# Side-chain substitutions in a minibinder against 6-carboxy-5,6,7,8-tetrahydropterin synthase

The starting design was a helical, 92-residue minibinder modelled against 6-carboxy-5,6,7,8-tetrahydropterin synthase. All structures and changes in binding were computed, and none was checked by measurement.

Target sequence: MLTITRKLEFDAGHRIPDHHSQCRNLHGHRYVLHITLEGDPHKKDGDSSNGMILDFSEVKRLAETHLVSHWDHAFLVYENDMPVRQFLDSLPNHKTVVLDRVPTAENLAQIAFDTLKDVYEGFYGNKLVLKSIRIYETPNCWAEVTADSVDVR

Starting binder: GPSYYASPERIDFLLDLLRQQKEQDPNNPFIRAALRAARRVRRGDAGALARLARAMEAFLDYLIHHAAARRRGDPFGDDDDDDDRRFRFFFQ

Binder Tyr4 and Tyr5 in helix 1, Leu14 in helix 2 and Met56 in helix 4 gathered around Phe87 on a target helix. Helix 2 also ran along the target loop containing Arg24, Asn25 and Leu26. Helix 4 continued across the target's strands, with Leu60 against target Phe75, Ile64 against target Ala12 and Arg71 beside target Arg30.

Each mutant was compared with the parent sequence, meaning the best design up to that point.

## 1. Y4F, R10A and A67G

Judged against the parent sequence, Y4F, R10A and A67G conferred little change in predicted binding and were not kept. Phe4, lacking a hydroxyl, lost the hydrogen bond to the backbone of target Pro83. Ala10 gave up a marginal contact, and Gly67 no longer rested on target Gly28 and His29. The binder shifted and its Leu52 reached target Phe87, perhaps offsetting these losses.

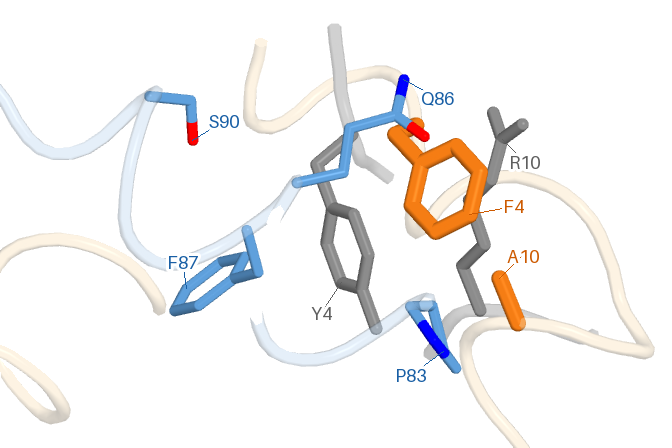
Y4F and R10A near target Pro83, Gln86, Phe87 and Ser90, with old side chains gray, new ones orange and target residues blue. Dashes in these pictures mark polar contacts in a single prediction; some don't hold up in repeat predictions, and the text doesn't count them.

## 2. M56L and R72E

Introducing M56L and R72E brought a steep decline in predicted binding, and both were dropped. Leu56 kept methionine's contact with target Phe87 and added target Leu91, but the binder moved and Tyr4 lost that same Phe87. Position 72 had no steady contact either way. Branched leucine may have fitted less well than flexible methionine, although the charge reversal could also have mattered.

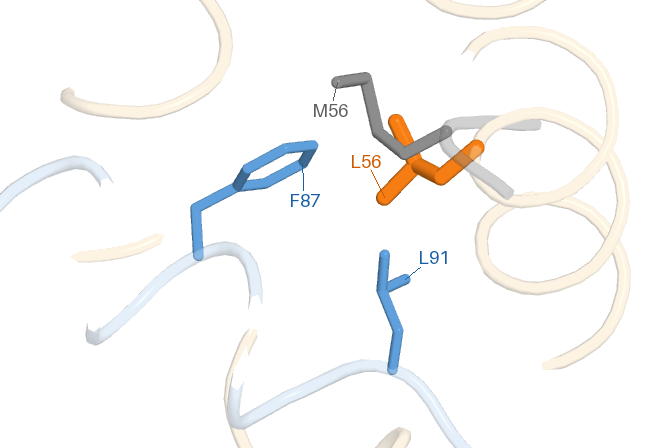
M56L beside target Phe87 and Leu91.

## 3. Q20S and A68G

Adding Q20S and A68G was expected to make binding tighter, and this mutant became the parent sequence. In helix 2, Gln20 had hydrogen-bonded to target Arg24. Ser20 instead bonded to target Asn25 through both side chain and backbone, and binder Gln24 gained a bond there too. The shorter residue plausibly let the helix settle against the loop. Position 68 stayed marginal, but its share could not be separated.

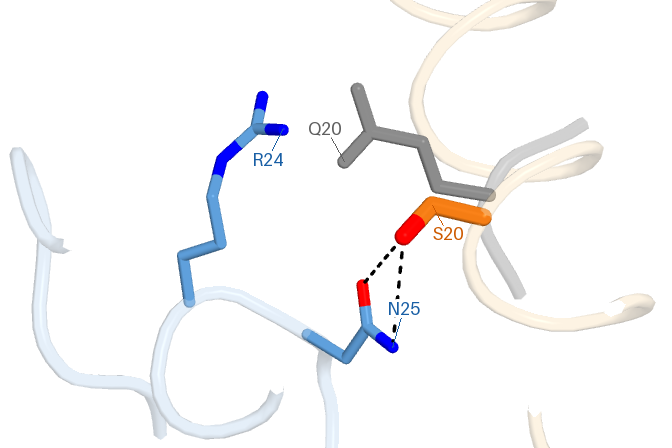
Q20S beside target Arg24 and Asn25.

## 4. Y4F and R86Y

Swapping in Y4F and R86Y left an about equally good binder in the model, so the parent sequence stood. Phe4 met target Gln86, Phe87 and Ser90 just as tyrosine had, suggesting that the ring mattered more than the hydroxyl. Tyr86 removed a positive charge near target Arg30 but made no steady contact, and binder Tyr5 slipped off target Phe87.

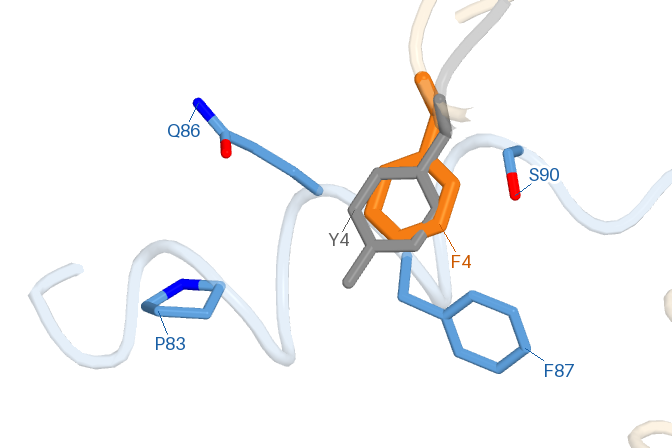
Y4F with target Pro83, Gln86, Phe87 and Ser90.

## 5. L17A and M56R

The L17A and M56R variant was predicted to bind far less tightly than the parent sequence and was discarded. Leu17 had rested on target Leu26, and Met56 on target Phe87. The mutant could not be placed reliably, so its contacts were unknown. Shrinking one hydrophobic side chain and charging another probably undermined two anchors at once.

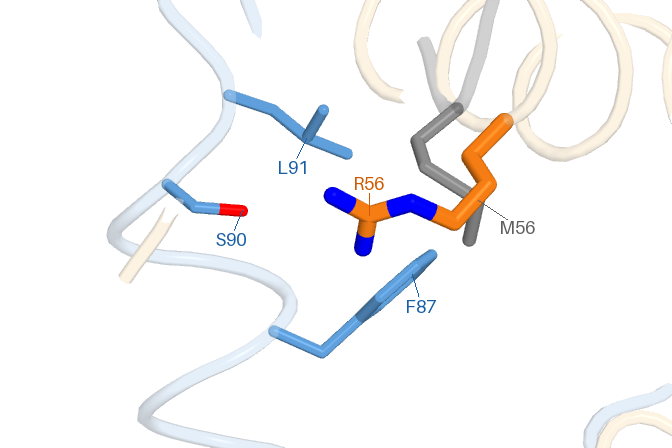
M56R near target Phe87, Ser90 and Leu91.

## 6. R71E and D81E

The computed binding call for R71E and D81E was essentially no change, and neither was retained. Glu71 replaced a like-charge pairing with target Arg30 by packing against it and hydrogen-bonding to its backbone. However, the shifted pose brought binder Arg72 near Arg30, possibly restoring the repulsion. Loop position 81 stayed clear of the target.

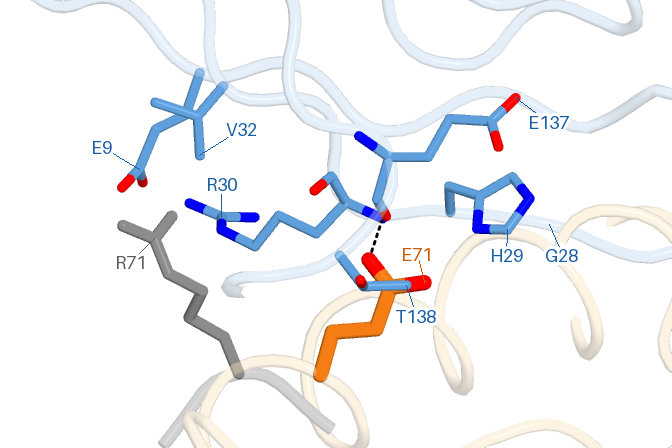
R71E among target residues including His29, Arg30 and Glu137.

## 7. L14Q and A67F

Relative to the parent sequence, L14Q and A67F conferred diminished predicted binding and were set aside. Gln14 still met target Phe87, though with a polar group less suited to an aromatic face. Ala67 had lain against target Gly28 and His29, whereas Phe67 only grazed target Arg30. The ring may have been too bulky for that close approach.

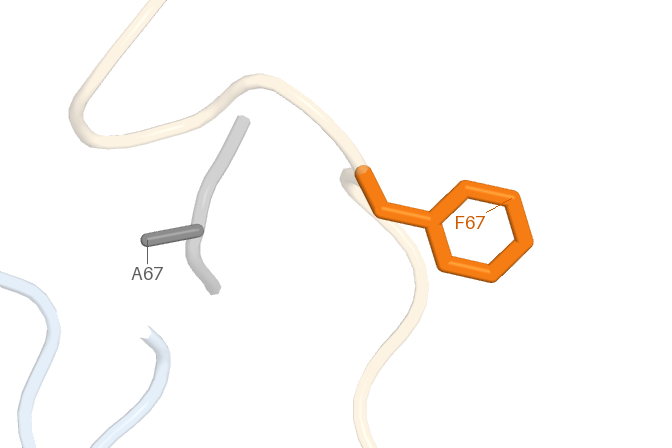
A67F, with the old binder overlaid on the new pose and no target residue near enough to draw.

## 8. E57K and I64L

With E57K and I64L came a decline in modelled binding, and the pair was not kept. Lys57 held on to target Asn93 but lost target Leu91. Ile64 had touched target Asp11, Ala12, His73 and Ala74, while Leu64 reached only Ala12 and His73. Moving the side-chain branch may have loosened this fit, but neither substitution was tested alone.

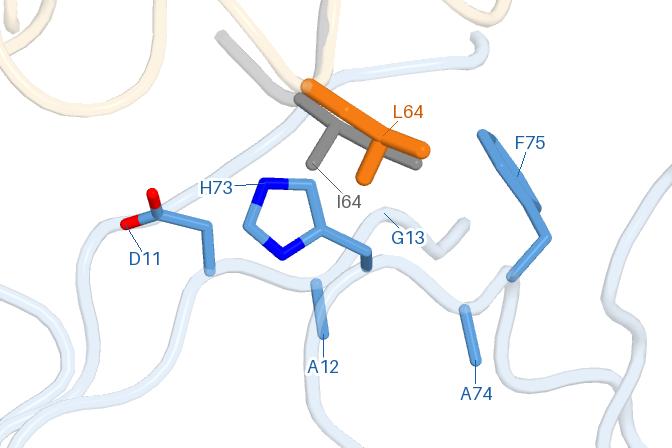
I64L among target residues including Asp11, Ala12, His73 and Ala74.

## 9. F13G, R71L and D81T

Adding F13G, R71L and D81T was predicted to weaken binding, and the parent sequence stayed. Phe13 had covered target Pro83 and Val84, but glycine scarcely reached Pro83 and may also have destabilized helix 2. Leu71 removed the charge near target Arg30 yet only brushed target Thr138. Position 81 again made no steady contact.

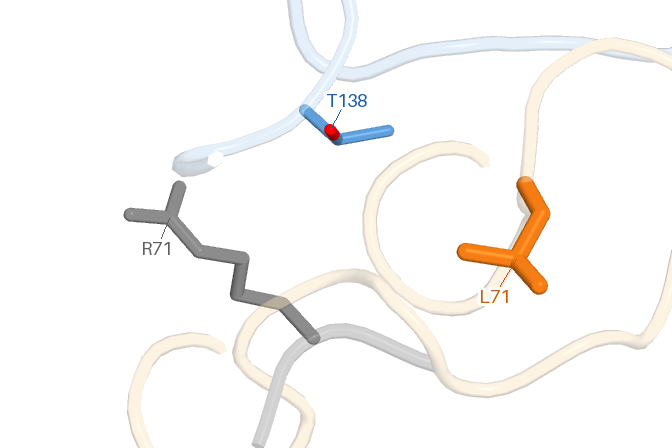
R71L near target Thr138, with the old binder overlaid on the new pose.

## 10. F13M and R71F

Swapping in F13M and R71F gave a weaker binder in the model, and both were dropped. Met13 kept target Pro83 but lost target Val84, and Phe71 found no steady partner. As with leucine, a hydrophobic residue at 71 seemed to offer little beside charged target Arg30.

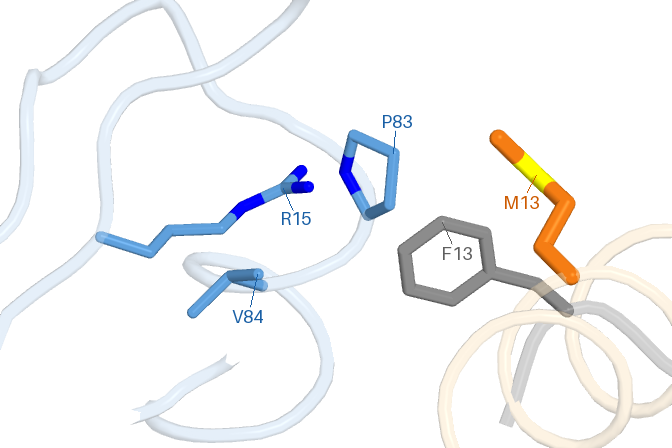
F13M near target Arg15, Pro83 and Val84.

## 11. Q24E, G47S and E57K

The Q24E, G47S and E57K variant was expected to bind more tightly and became the parent sequence. Glu24 kept glutamine's contacts with target Gln22 and Asn25 and added a hydrogen bond to target His27, a suitable partner for a carboxylate. Lys57 exchanged target Leu91 and Asn93 for Pro92, while position 47 stayed off the interface. A few packing contacts elsewhere disappeared. The added bond was a plausible source of the gain, particularly as E57K had also appeared in the less favorable mutant 8.

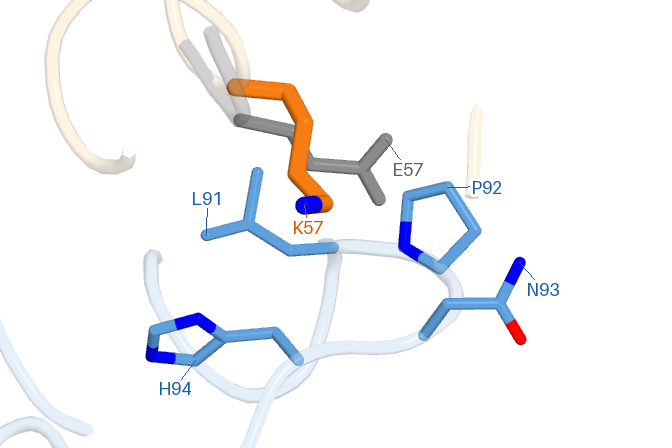
E57K beside target Leu91, Pro92, Asn93 and His94.

## 12. A53Q and Y62S

For A53Q and Y62S, the computed call was no appreciable change, and the parent sequence stood. Unlike alanine, Gln53 reached the target, bonding to the backbone of Ser90 and lying against Leu91. Position 62 made no steady contact before or after. The binder shifted and gained further contacts, which left the flat outcome unexplained.

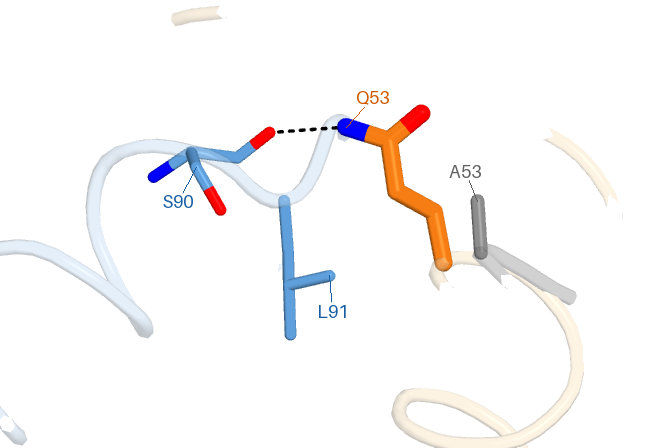
A53Q beside target Ser90 and Leu91.

## 13. E24L and F87A

Against the parent sequence, E24L and F87A conferred reduced predicted binding and were not kept. Leu24 still touched target Gln22 and Asn25 but could not reproduce glutamate's hydrogen bonds to target Asn25 and His27. Binder Ser20 also lost its backbone bond to Asn25. The binder's own position 87 had no steady target contact, so the broken polar network was the likelier cause.

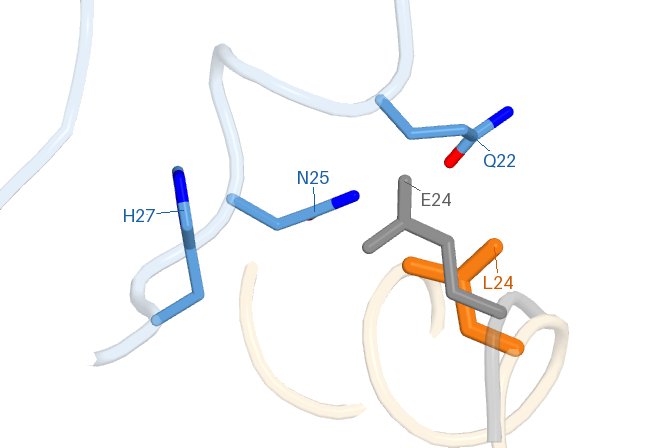
E24L with target Gln22, Asn25 and His27.

## 14. Y5F and L17E

Introducing Y5F and L17E produced a sharp fall in predicted binding, and both were discarded. Phe5 lost the hydrogen bond that Tyr5 now made to target Ser90. Glu17 bonded to the backbone of target Leu26 but put a charge where two leucines had met. The binder moved, costing Ser20 and Gln21 contacts with that loop. One new hydrogen bond apparently could not repay these losses.

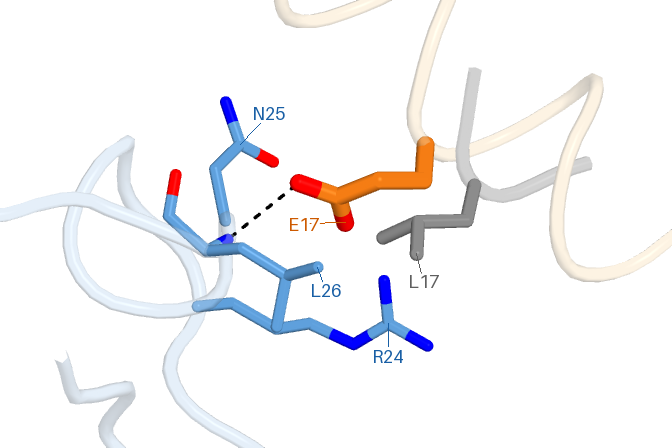
L17E beside target Arg24, Asn25 and Leu26.

## 15. F13M and I64S

Adding F13M and I64S was expected to make binding much weaker, so the parent sequence stayed. Met13 touched target Pro83, as phenylalanine had. Ser64 kept target Ala12 and His73 and bonded to the latter through its backbone, but lost target Asp11. Binder Tyr5 also lost its bond to target Ser90. Small, polar serine probably underfilled isoleucine's site, though F13M may have contributed.

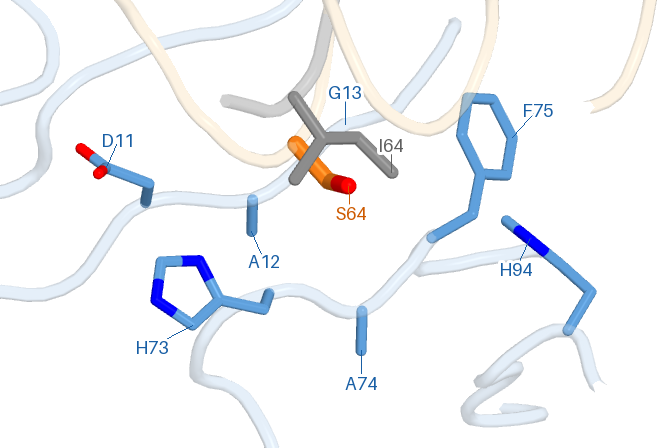
I64S among target residues including Asp11, Ala12, His73 and Phe75.

## 16. A37L and R71E

Swapping in A37L and R71E left a stronger predicted binder, which became the parent sequence. Glu71 kept the hydrogen bond that Arg71 now made to the backbone of target Arg30, and added packing against that oppositely charged residue. Position 37, in helix 3, had no steady target contact, so any effect was probably indirect. Since R71E had been neutral in mutant 6, the gain may have depended on Leu37 or the surrounding sequence.

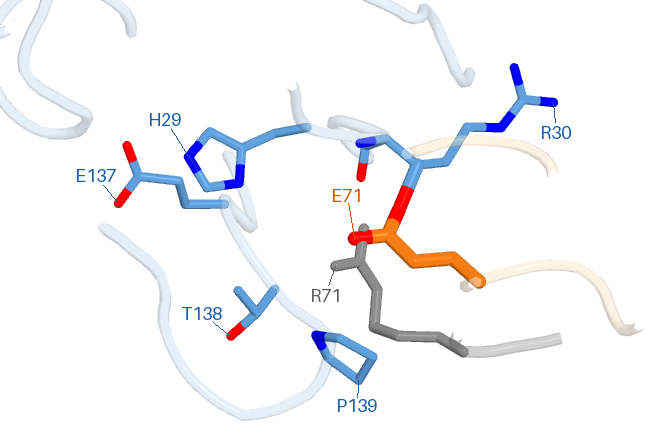
R71E near target His29, Arg30, Glu137, Thr138 and Pro139.

## 17. M56R and E71D

The M56R and E71D variant was predicted to bind far less tightly and was dropped. Arg56 still met target Phe87 and added Leu91 and a bond to Ser90, but binder Tyr4 and Tyr5 lost their respective contacts with Phe87 and Ser90. Asp71, one carbon shorter than glutamate, lost target Arg30. Arginine may have displaced helix 1 while aspartate fell short of its partner.

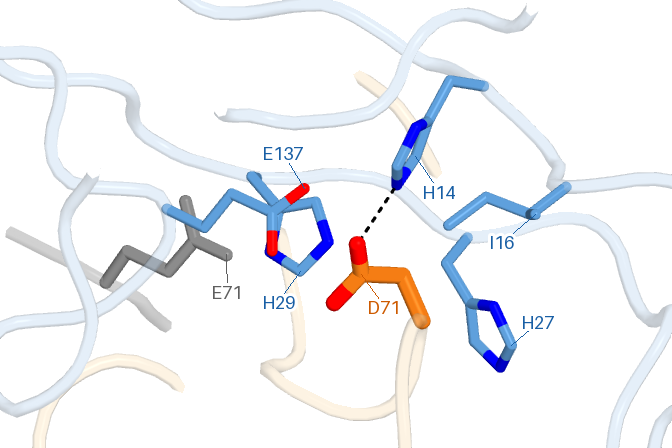
E71D near target His27, His29 and Glu137, with the old binder overlaid on the new pose.

## 18. R72Q and D84R

The modelled binding call for R72Q and D84R was about even, and neither was retained. Neither original residue had a steady target contact. Gln72 only skimmed target Arg30 and Arg84 stayed clear, consistent with both positions being peripheral.

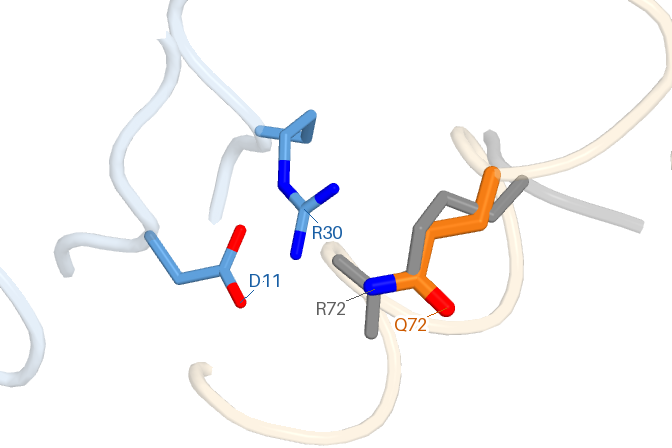
R72Q near target Asp11 and Arg30.

## The resulting design

Mutant 16 was the best overall, carrying Q20S, Q24E, A37L, G47S, E57K, A68G and R71E. It was predicted to bind far better than the starting design, with a confidently modelled interface.

Final binder: GPSYYASPERIDFLLDLLRSQKEEDPNNPFIRAALRLARRVRRGDASALARLARAMKAFLDYLIHHAGARERGDPFGDDDDDDDRRFRFFFQ

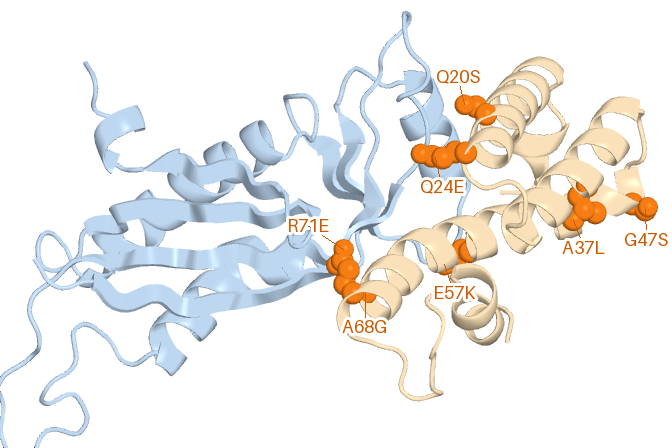
The final complex, with the target pale blue, the binder pale orange and side chains that differ from the start as orange spheres.

## What this target wants from a binder

The predictions favored a hydrophobic center bordered by well-placed polar groups, although substitutions always came in combination and individual roles remain inferences.

Target Phe87 was best served by an aromatic ring at binder position 4, Leu14 and flexible Met56; every mutant that replaced Met56 fared far worse. Binder Phe13 covered target Pro83, Leu17 met target Leu26, and Leu60 lay on target Phe75 and His94. The target's strands appeared to suit Ile64 and a small side chain at 67.

At the edges, the predictions favored binder Ser20, Gln21 and Glu24 hydrogen-bonding to the target's Asn25 to His27 stretch, Tyr5 bonding to target Ser90, and a glutamate at 71 long enough to reach target Arg30.

They argued against charges at 17 or 56, trimming 13 or 64, bulk at 67, and hydrophobic residues at 24 or 71. New contacts were no guarantee of better predicted binding, especially when they came at the expense of existing ones.